# Varying a minibinder against Imm1

How does a small helical protein grip a surface that mixes oily side chains, exposed backbone and acidic loops? Burying hydrocarbon is favorable, but polar groups stripped of water need new partners. This is the problem facing a 66-residue binder on the immunity protein Imm1 from Actinomycetes. All structures and binding outcomes here are computed rather than measured.

Target: MESWTLTDGAAPMSADTVTEVLRSRIAAGKLDTWLESASGRSLAVVSNTERAMVMLLEHPGDPGEHAADPGADADGWSDGFELSNGQSDEYPDTDTVPLGEAFRIVRHILATGRPPADAAWVVDR

Starting binder: RMTEIHARLYERSGDYLRAIRMFRFVRRFVEGGGDEEEVRRKLKELDGLTDEEIDEIIRAMKEVLQ

Predicted starting complex, target first:
Amino acid sequence: MESWTLTDGAAPMSADTVTEVLRSRIAAGKLDTWLESASGRSLAVVSNTERAMVMLLEHPGDPGEHAADPGADADGWSDGFELSNGQSDEYPDTDTVPLGEAFRIVRHILATGRPPADAAWVVDR
Amino acid sequence: RMTEIHARLYERSGDYLRAIRMFRFVRRFVEGGGDEEEVRRKLKELDGLTDEEIDEIIRAMKEVLQ
């Protein structure tokens, strides 16, 4: 199985630990979380406390793939996605998912290498 | 070619997450249509792109997707 590491502090991550780590970080105001795998993949979770943008990169420079919410308002945007560098981002609502779905997707990626088959998923490359 | 478009945006912004947001926004517009004026306004307001930069990115995206 591929191993994952939280880049902040280089802590090992597994499917069994990642949900609580994400929840704890968000509760502490650390709204952006990056995980890296041994093979060079990256997984980003950027939250505004209610929703999260979830993005998977196969290598440096990859436009990546991301979780989608086709049920969200097609013209909707949300803000409050605050990064650790002090920058605040906005995302279209359809490019984010509720936190529970974000945790489910991230857990599945750590366990299997891919998002759940029933997750709305967009390939940006 | 998609990687190249993203790399240009990353070089311009210096921020991977901003580059990805710009990339997705332009791609969605090119693939699904929509209001070019709104896309242009957002890119100028959020990311500080010029009209020339926006035109070039849209053109490059159209070439890859078409």
């Amino acid at each position: 199985m591929e191993s994952w590491t939280l880049t902040d502090g280089a802590a090992p991550m597994s499917a069994d630990t990642v949900t609580e780590v994400l929840r704890s970080r968000i509760a502490a105001g650390k709204l952006d979380t990056w995980l890296e795998s041994a093979s060079g993949r990256s997984l980003a979770v950027v939250s505004n406390t209610e929703r999260a943008m979830v993005m998977l990169l196969e290598h440096p420079g990859d436009p990546g793939e991301h979780a989608a919410d086709p049920g969200a308002d097609a013209d909707g945007w949300s803000d409050g996605f605050e990064l650790s560098n002090g920058q605040s981002d906005e995302y279209p609502d359809t490019d984010t998912v509720p936190l529970g779905e974000a945790f489910r997707i991230v857990r599945h990626i750590l366990a299997t290498g891919r998002p759940p088959a029933d997750a709305a998923w967009v390939v940006d490359r | 070619r998609m990687t190249e478009i993203h790399a240009r945006l990353y070089e311009r912004s210096g921020d991977y997450l901003r580059a990805i947001r710009m990339f997705r926004f332009v791609r969605r517009f090119v693939e699904g249509g929509g209001d070019e004026e709104e896309v242009r306004r957002k890119l100028k307001e959020l990311d500080g792109l010029t009209d020339e930069e926006i035109d070039e990115i849209i053109r490059a995206m159209k070439e890859v997707l078409q």

Each round modifies the working design, and only improvements carry forward.

## Round 1: Gly32Arg

Q: What consequence does Gly32Arg have for binding?

A: Predicted binding is essentially unchanged, so glycine stays. The arginine, on helix 2, only grazes target Ala74.

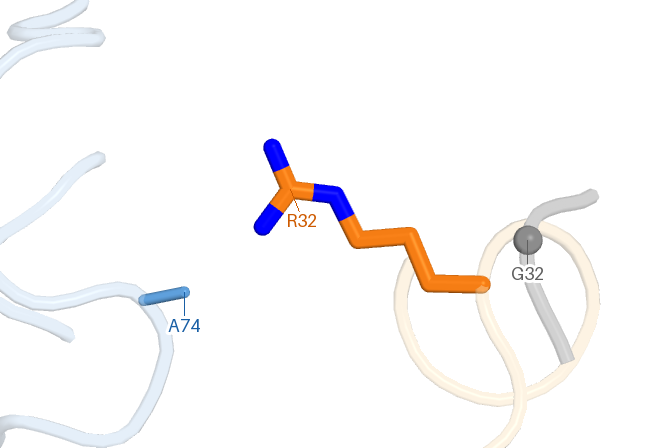
Gly32Arg near target Ala74, with the old side chain gray, the new orange and the target blue. These views use one predicted model apiece and draw its polar contacts as dashes; the text follows the consensus of the predictions, so the two can differ.

## Round 2: Arg24Leu and Arg27Lys

Q: Would you expect this pair to help engagement?

A: No, it should hinder it, and no reliable pose emerges. On helix 2, Arg24 bonded to target His66 and Asp124, and Arg27 to the target's C-terminal backbone. Leucine's side chain cannot hydrogen-bond, and lysine offers fewer donors.

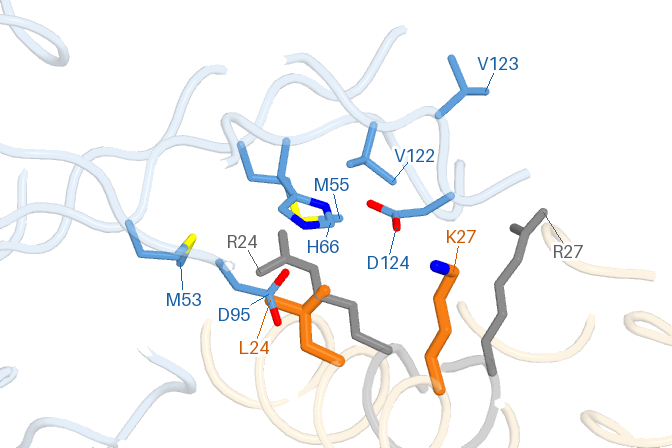
Arg24Leu and Arg27Lys near target His66, Val123 and Asp124.

## Round 3: Leu17Asp and Arg24Tyr

Q: Would these substitutions loosen the binder's hold?

A: Yes, the predicted hold loosens, and the pose is uncertain. Leu17, on helix 2, lay against target Trp34 and Leu83, probably poor company for aspartate. Tyrosine also lacks Arg24's charge.

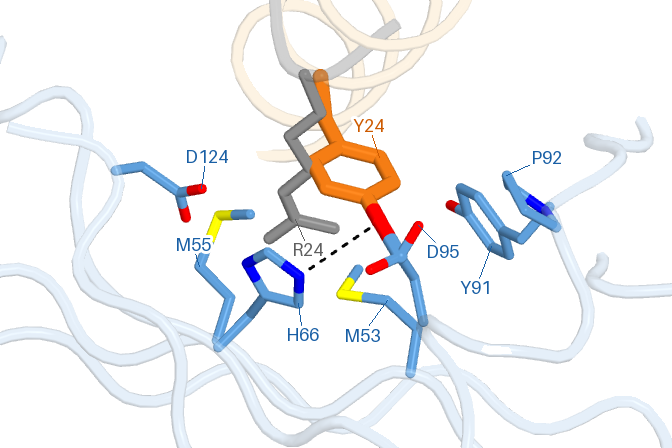
Arg24Tyr near target His66 and Asp124.

## Round 4: Arg21Asp

Q: How does Arg21Asp affect recognition?

A: Predicted recognition suffers, with no dependable pose. Arg21, on helix 2, touched target Tyr91 and bonded to Glu90's backbone. That acidic neighborhood may repel aspartate.

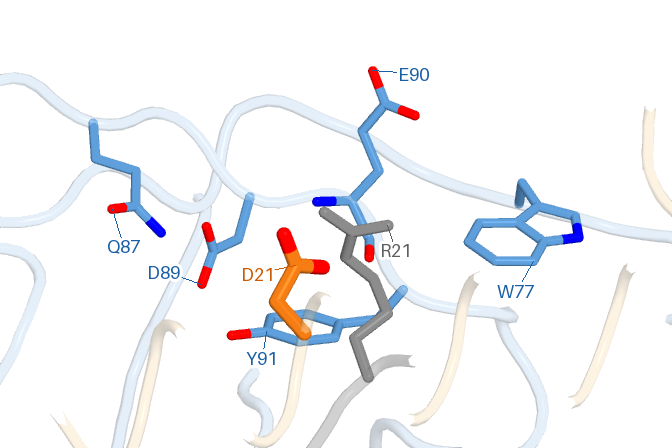
Arg21Asp near target Asp89, Glu90 and Tyr91.

## Round 5: Tyr10Leu and Tyr16Thr

Q: What do these substitutions do to binding?

A: Predicted binding strengthens, and both are kept. On helix 2, Tyr16 contacted target Met55, Leu57, Gly61 and Asp62; the smaller threonine meets target Trp34 instead. On helix 1, Leu10 brushes target Gly61, where tyrosine had no steady partner. Packing grows elsewhere while hydrogen bonds disappear, suggesting the binder settles differently, though neither substitution can be credited alone.

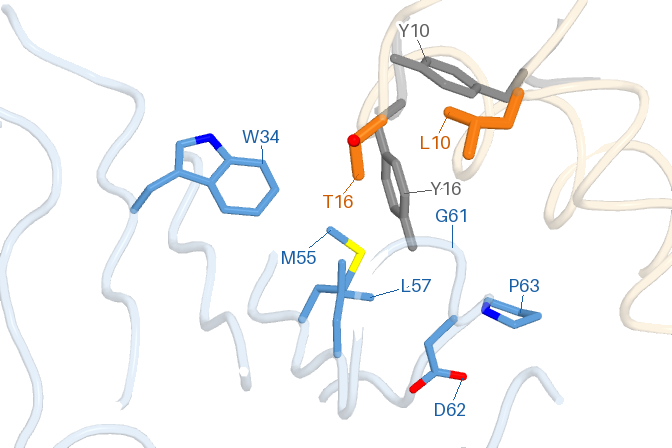
Tyr16Thr and Tyr10Leu near target Trp34, Met55 and Gly61.

## Round 6: Arg18Ala and Arg24Glu

Q: Should this pair help the binder engage?

A: No, it should hinder engagement severely, and the pose is unresolved. Arg18 only skimmed target Gln87, so the likelier cause is glutamate facing target Asp124, formerly Arg24's salt-bridge partner.

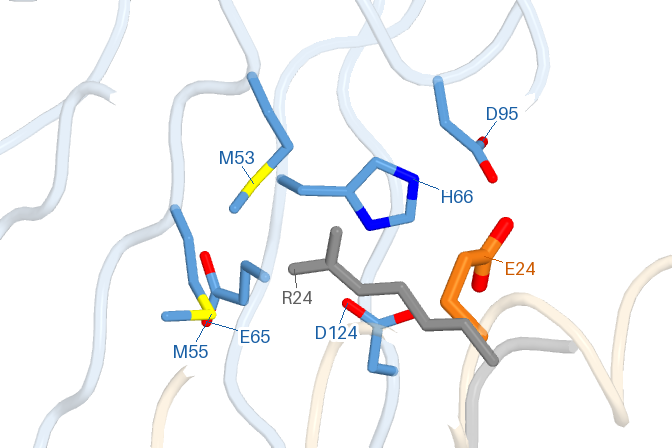
Arg24Glu laid onto the earlier pose, near target His66 and Asp124.

## Round 7: Asp15Ser and Phe23Ile

Q: Would you expect these substitutions to loosen the hold?

A: Yes, the modelled hold weakens, without a trustworthy pose. The binder's loop residue Asp15 scarcely reached target Asn85. Phe23, on helix 2, rested against target Pro63 and Asp124, which branched isoleucine may cover less well.

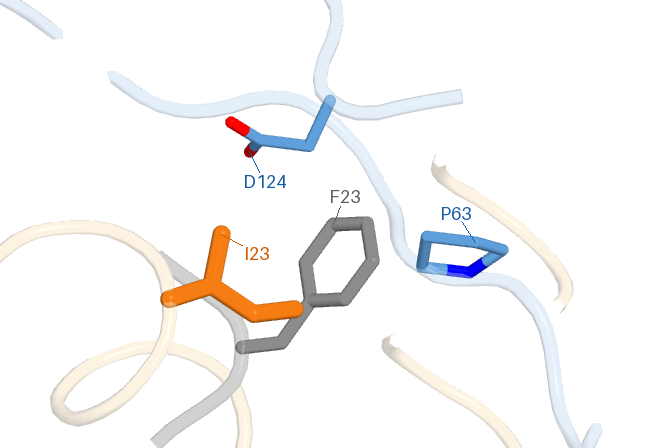
Phe23Ile near target Pro63 and Asp124.

## Round 8: Arg18Glu and Arg27Leu

Q: Could you explain this pair's effect on recognition?

A: Predicted recognition suffers badly, leaving placement uncertain. Leucine cannot keep Arg27's hydrogen bond to the target's Asp124 backbone, and Glu18 brings negative charge toward an acidic surface. Either could contribute.

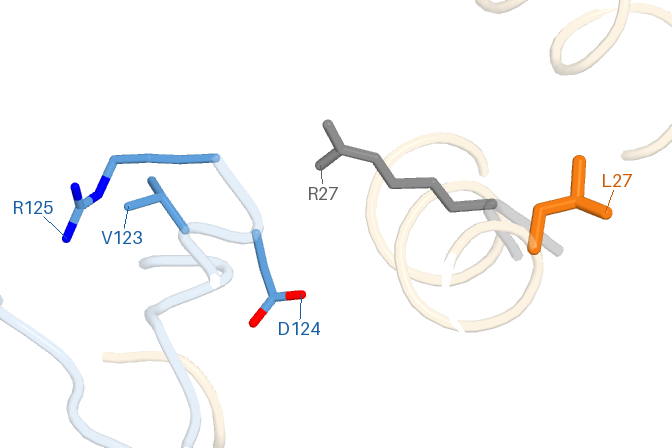
Arg27Leu laid onto the earlier pose, near target Val123, Asp124 and Arg125.

## Round 9: His6Trp

Q: What consequence does His6Trp have?

A: Computed binding weakens. On helix 1, tryptophan preserves histidine's contacts with target Gly61 and Pro63 and adds Asp62, so the contacts don't explain the decline.

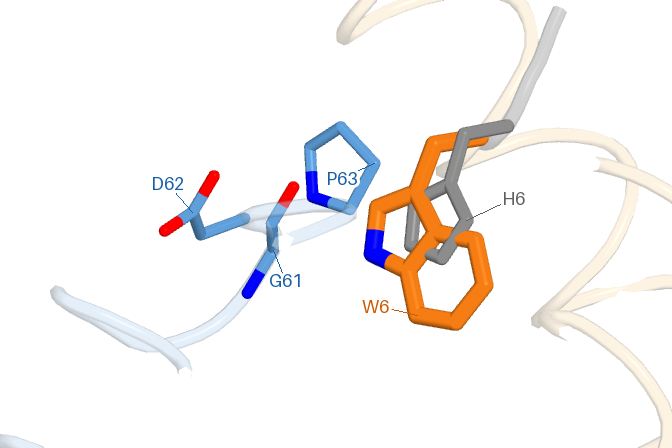
His6Trp near target Gly61, Asp62 and Pro63.

## Round 10: Arg18Leu and Gly32Arg

Q: Would you expect this pair to aid engagement?

A: Yes, it should help greatly, and both join the working design. Leu18 gives up a faint contact with target Gln87. Where glycine had no partner, Arg32 now bonds to the target's Ala74 backbone and forms a salt bridge with Asp75. Gly32Arg alone was neutral earlier, so the gain may depend on Leu18 or the round 5 substitutions.

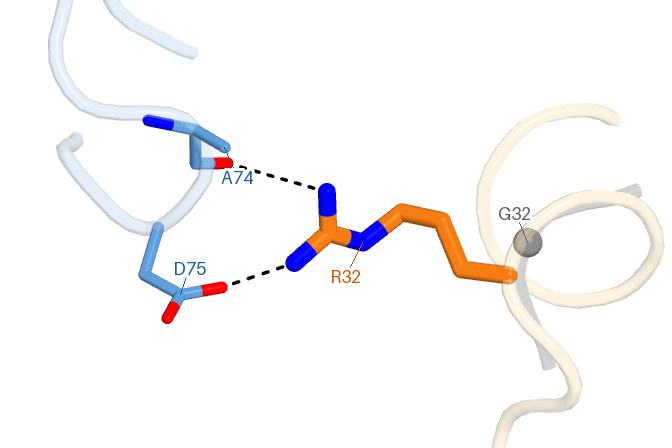
Gly32Arg near target Ala74 and Asp75.

## Round 11: Thr3Trp and Arg32Glu

Q: Would these substitutions loosen the grip?

A: Yes, the predicted grip loosens sharply, with no clear pose. Glutamate probably repels target Asp75, Arg32's partner. Tryptophan also adds bulk on helix 1, where Thr3 met target Pro63.

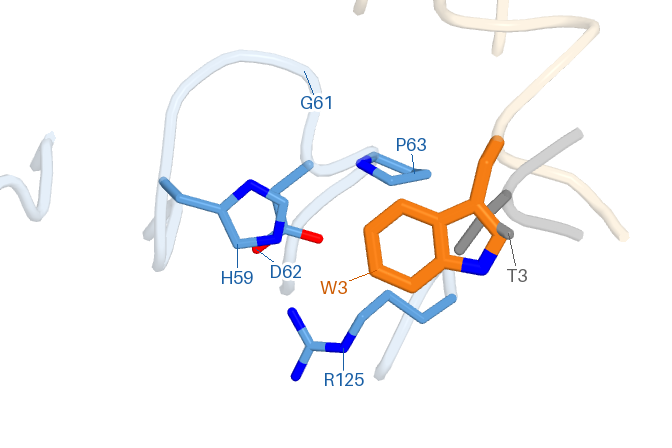
Thr3Trp near target His59, Pro63 and Arg125.

## Round 12: Arg1Ser

Q: What happens to recognition with Arg1Ser?

A: Predicted recognition improves, and serine is kept. Neither residue at the binder's N-terminus steadily touches the target, so contacts offer no explanation.

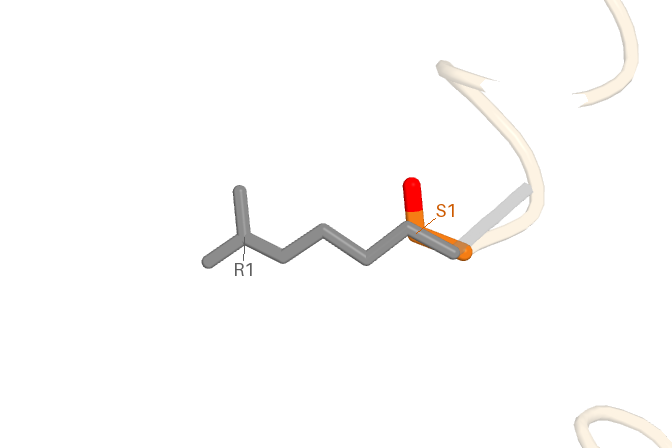
Arg1Ser, with no target residue close enough to draw.

## Round 13: His6Arg

Q: What does His6Arg mean for binding?

A: Predicted binding becomes much weaker, and the pose is unreliable. Histidine bonded to the target's Gly61 backbone and lay against Pro63. Since tryptophan also fared worse, a compact ring may fit best.

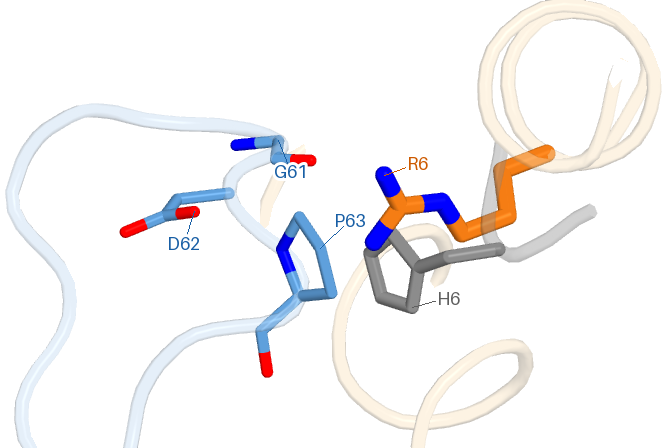
His6Arg laid onto the earlier pose, near target Gly61, Asp62 and Pro63.

## Round 14: Met2Lys and Arg21Asn

Q: Should these substitutions help engagement?

A: No, they should hinder it greatly. Met2, on helix 1, leaned on target Arg125, which the like-charged lysine hardly reaches. Asn21 hydrogen-bonds to target Asp89 and Tyr91 but loses the working design's salt bridge from Arg21 to Asp89. Both losses may matter.

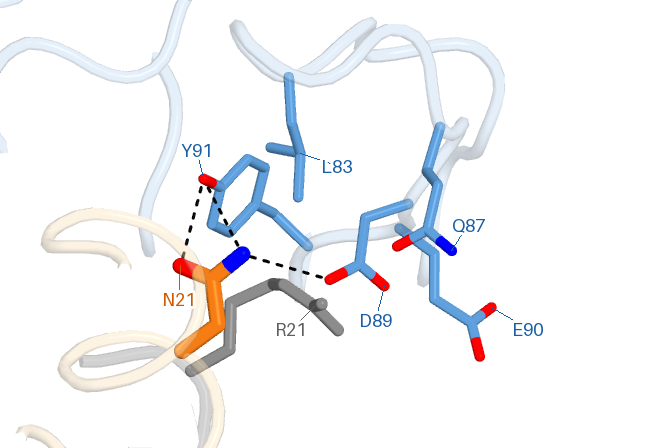
Arg21Asn near target Asp89 and Tyr91.

## Round 15: Thr3Trp and Arg32Gln

Q: Would you expect this pair to loosen the hold?

A: Yes, the computed hold is far looser. Trp3 turns threonine's glancing contacts into packing against target His59, Asp62, Pro63 and Arg125. Neutral Gln32, however, loses target Ala74 and Asp75, plausibly the main cost.

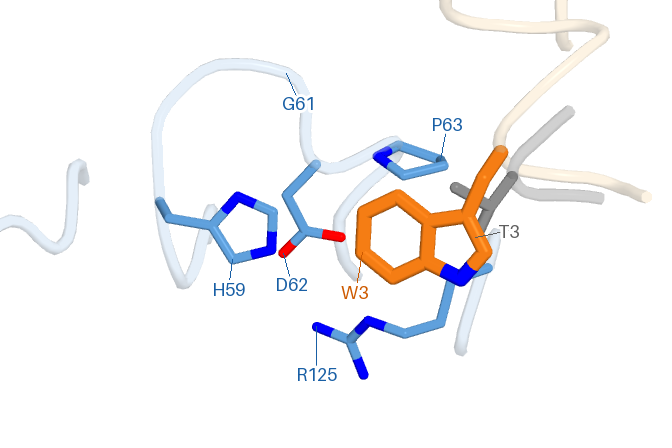
Thr3Trp near target His59, Asp62, Pro63 and Arg125.

## Round 16: Arg24Trp and Arg28Tyr

Q: Can you help me understand how these affect recognition?

A: Predicted recognition suffers greatly, with no convincing pose. Arg24 bonded to target His66, while Arg28, a turn further along, reached target Ala74 and Pro92. Bulky neutral rings probably cannot replace these flexible, charged donors.

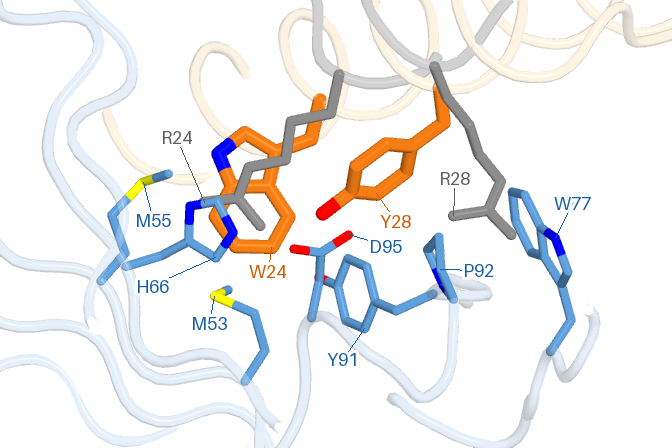
Arg24Trp and Arg28Tyr near target His66, Trp77 and Pro92.

## Round 17: Arg21Met

Q: What consequence does Arg21Met have for binding?

A: Modelled binding becomes far weaker. Arginine paired with target Asp89 and lay along Tyr91; methionine merely brushes target Asp89 and Glu90. As with aspartate and asparagine here, the missing positive charge is a likely factor.

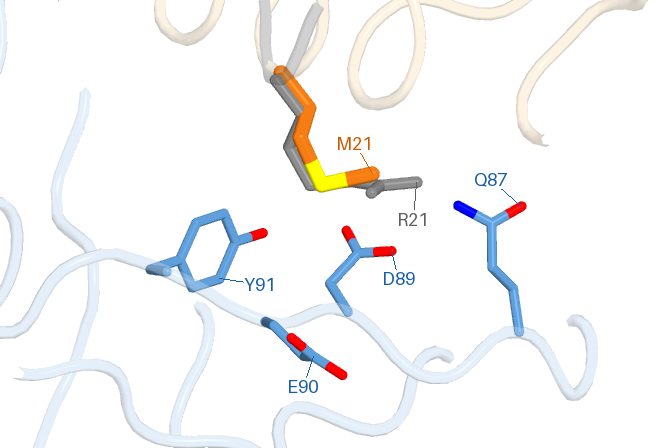
Arg21Met near target Asp89, Glu90 and Tyr91.

## Round 18: Phe23Tyr

Q: Would Phe23Tyr help the binder engage?

A: No, it is expected to hinder engagement. Tyrosine keeps phenylalanine's packing against target Asp124, bonds to that residue's backbone and touches target Pro63. These contacts leave the setback unexplained.

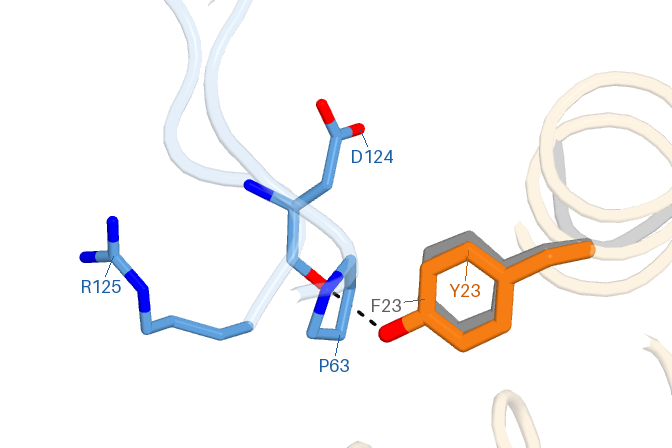
Phe23Tyr near target Pro63, Asp124 and Arg125.

## What Imm1 wants from a binder

The best design combines Arg1Ser, Tyr10Leu, Tyr16Thr, Arg18Leu and Gly32Arg, and is predicted to bind far better than the start.

Final binder: SMTEIHARLLERSGDTLLAIRMFRFVRRFVERGGDEEEVRRKLKELDGLTDEEIDEIIRAMKEVLQ

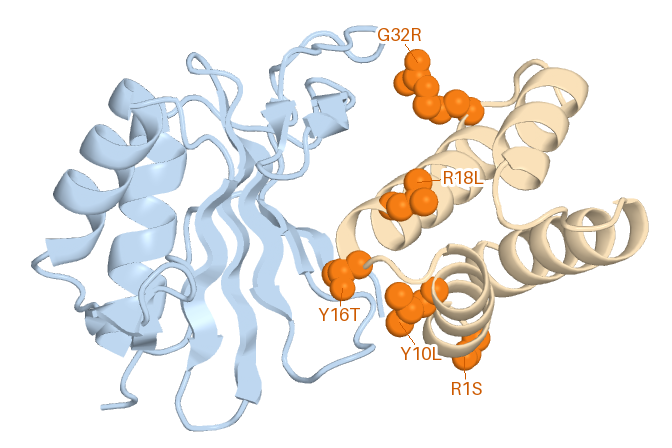
The final complex, with the target pale blue, the binder pale orange and side chains that differ from the start as orange spheres.

The predictions favor a helix 2 that pairs hydrophobic packing with long, positive side chains. Binder Thr16 and Leu17 meet target Trp34, Ile20 covers target Met55 and Pro63, and Phe23 and Phe25 rest on target Asp124 and Trp77, respectively. Binder Arg21, Arg27 and Arg32 pair with target Asp89, Asp124 and Asp75, while Arg24 and Arg28 hydrogen-bond to target His66 and Ala74. The evidence is cleanest for Arg21, since the other four were only replaced alongside a second substitution. On helix 1, Met2 meets target Arg125, and compact His6 suits the target's Gly61 loop.

The predictions disfavor neutralizing or reversing those arginines, putting tryptophan or arginine at binder position 6, and adding a hydroxyl to Phe23, even when the replacement makes extra contacts.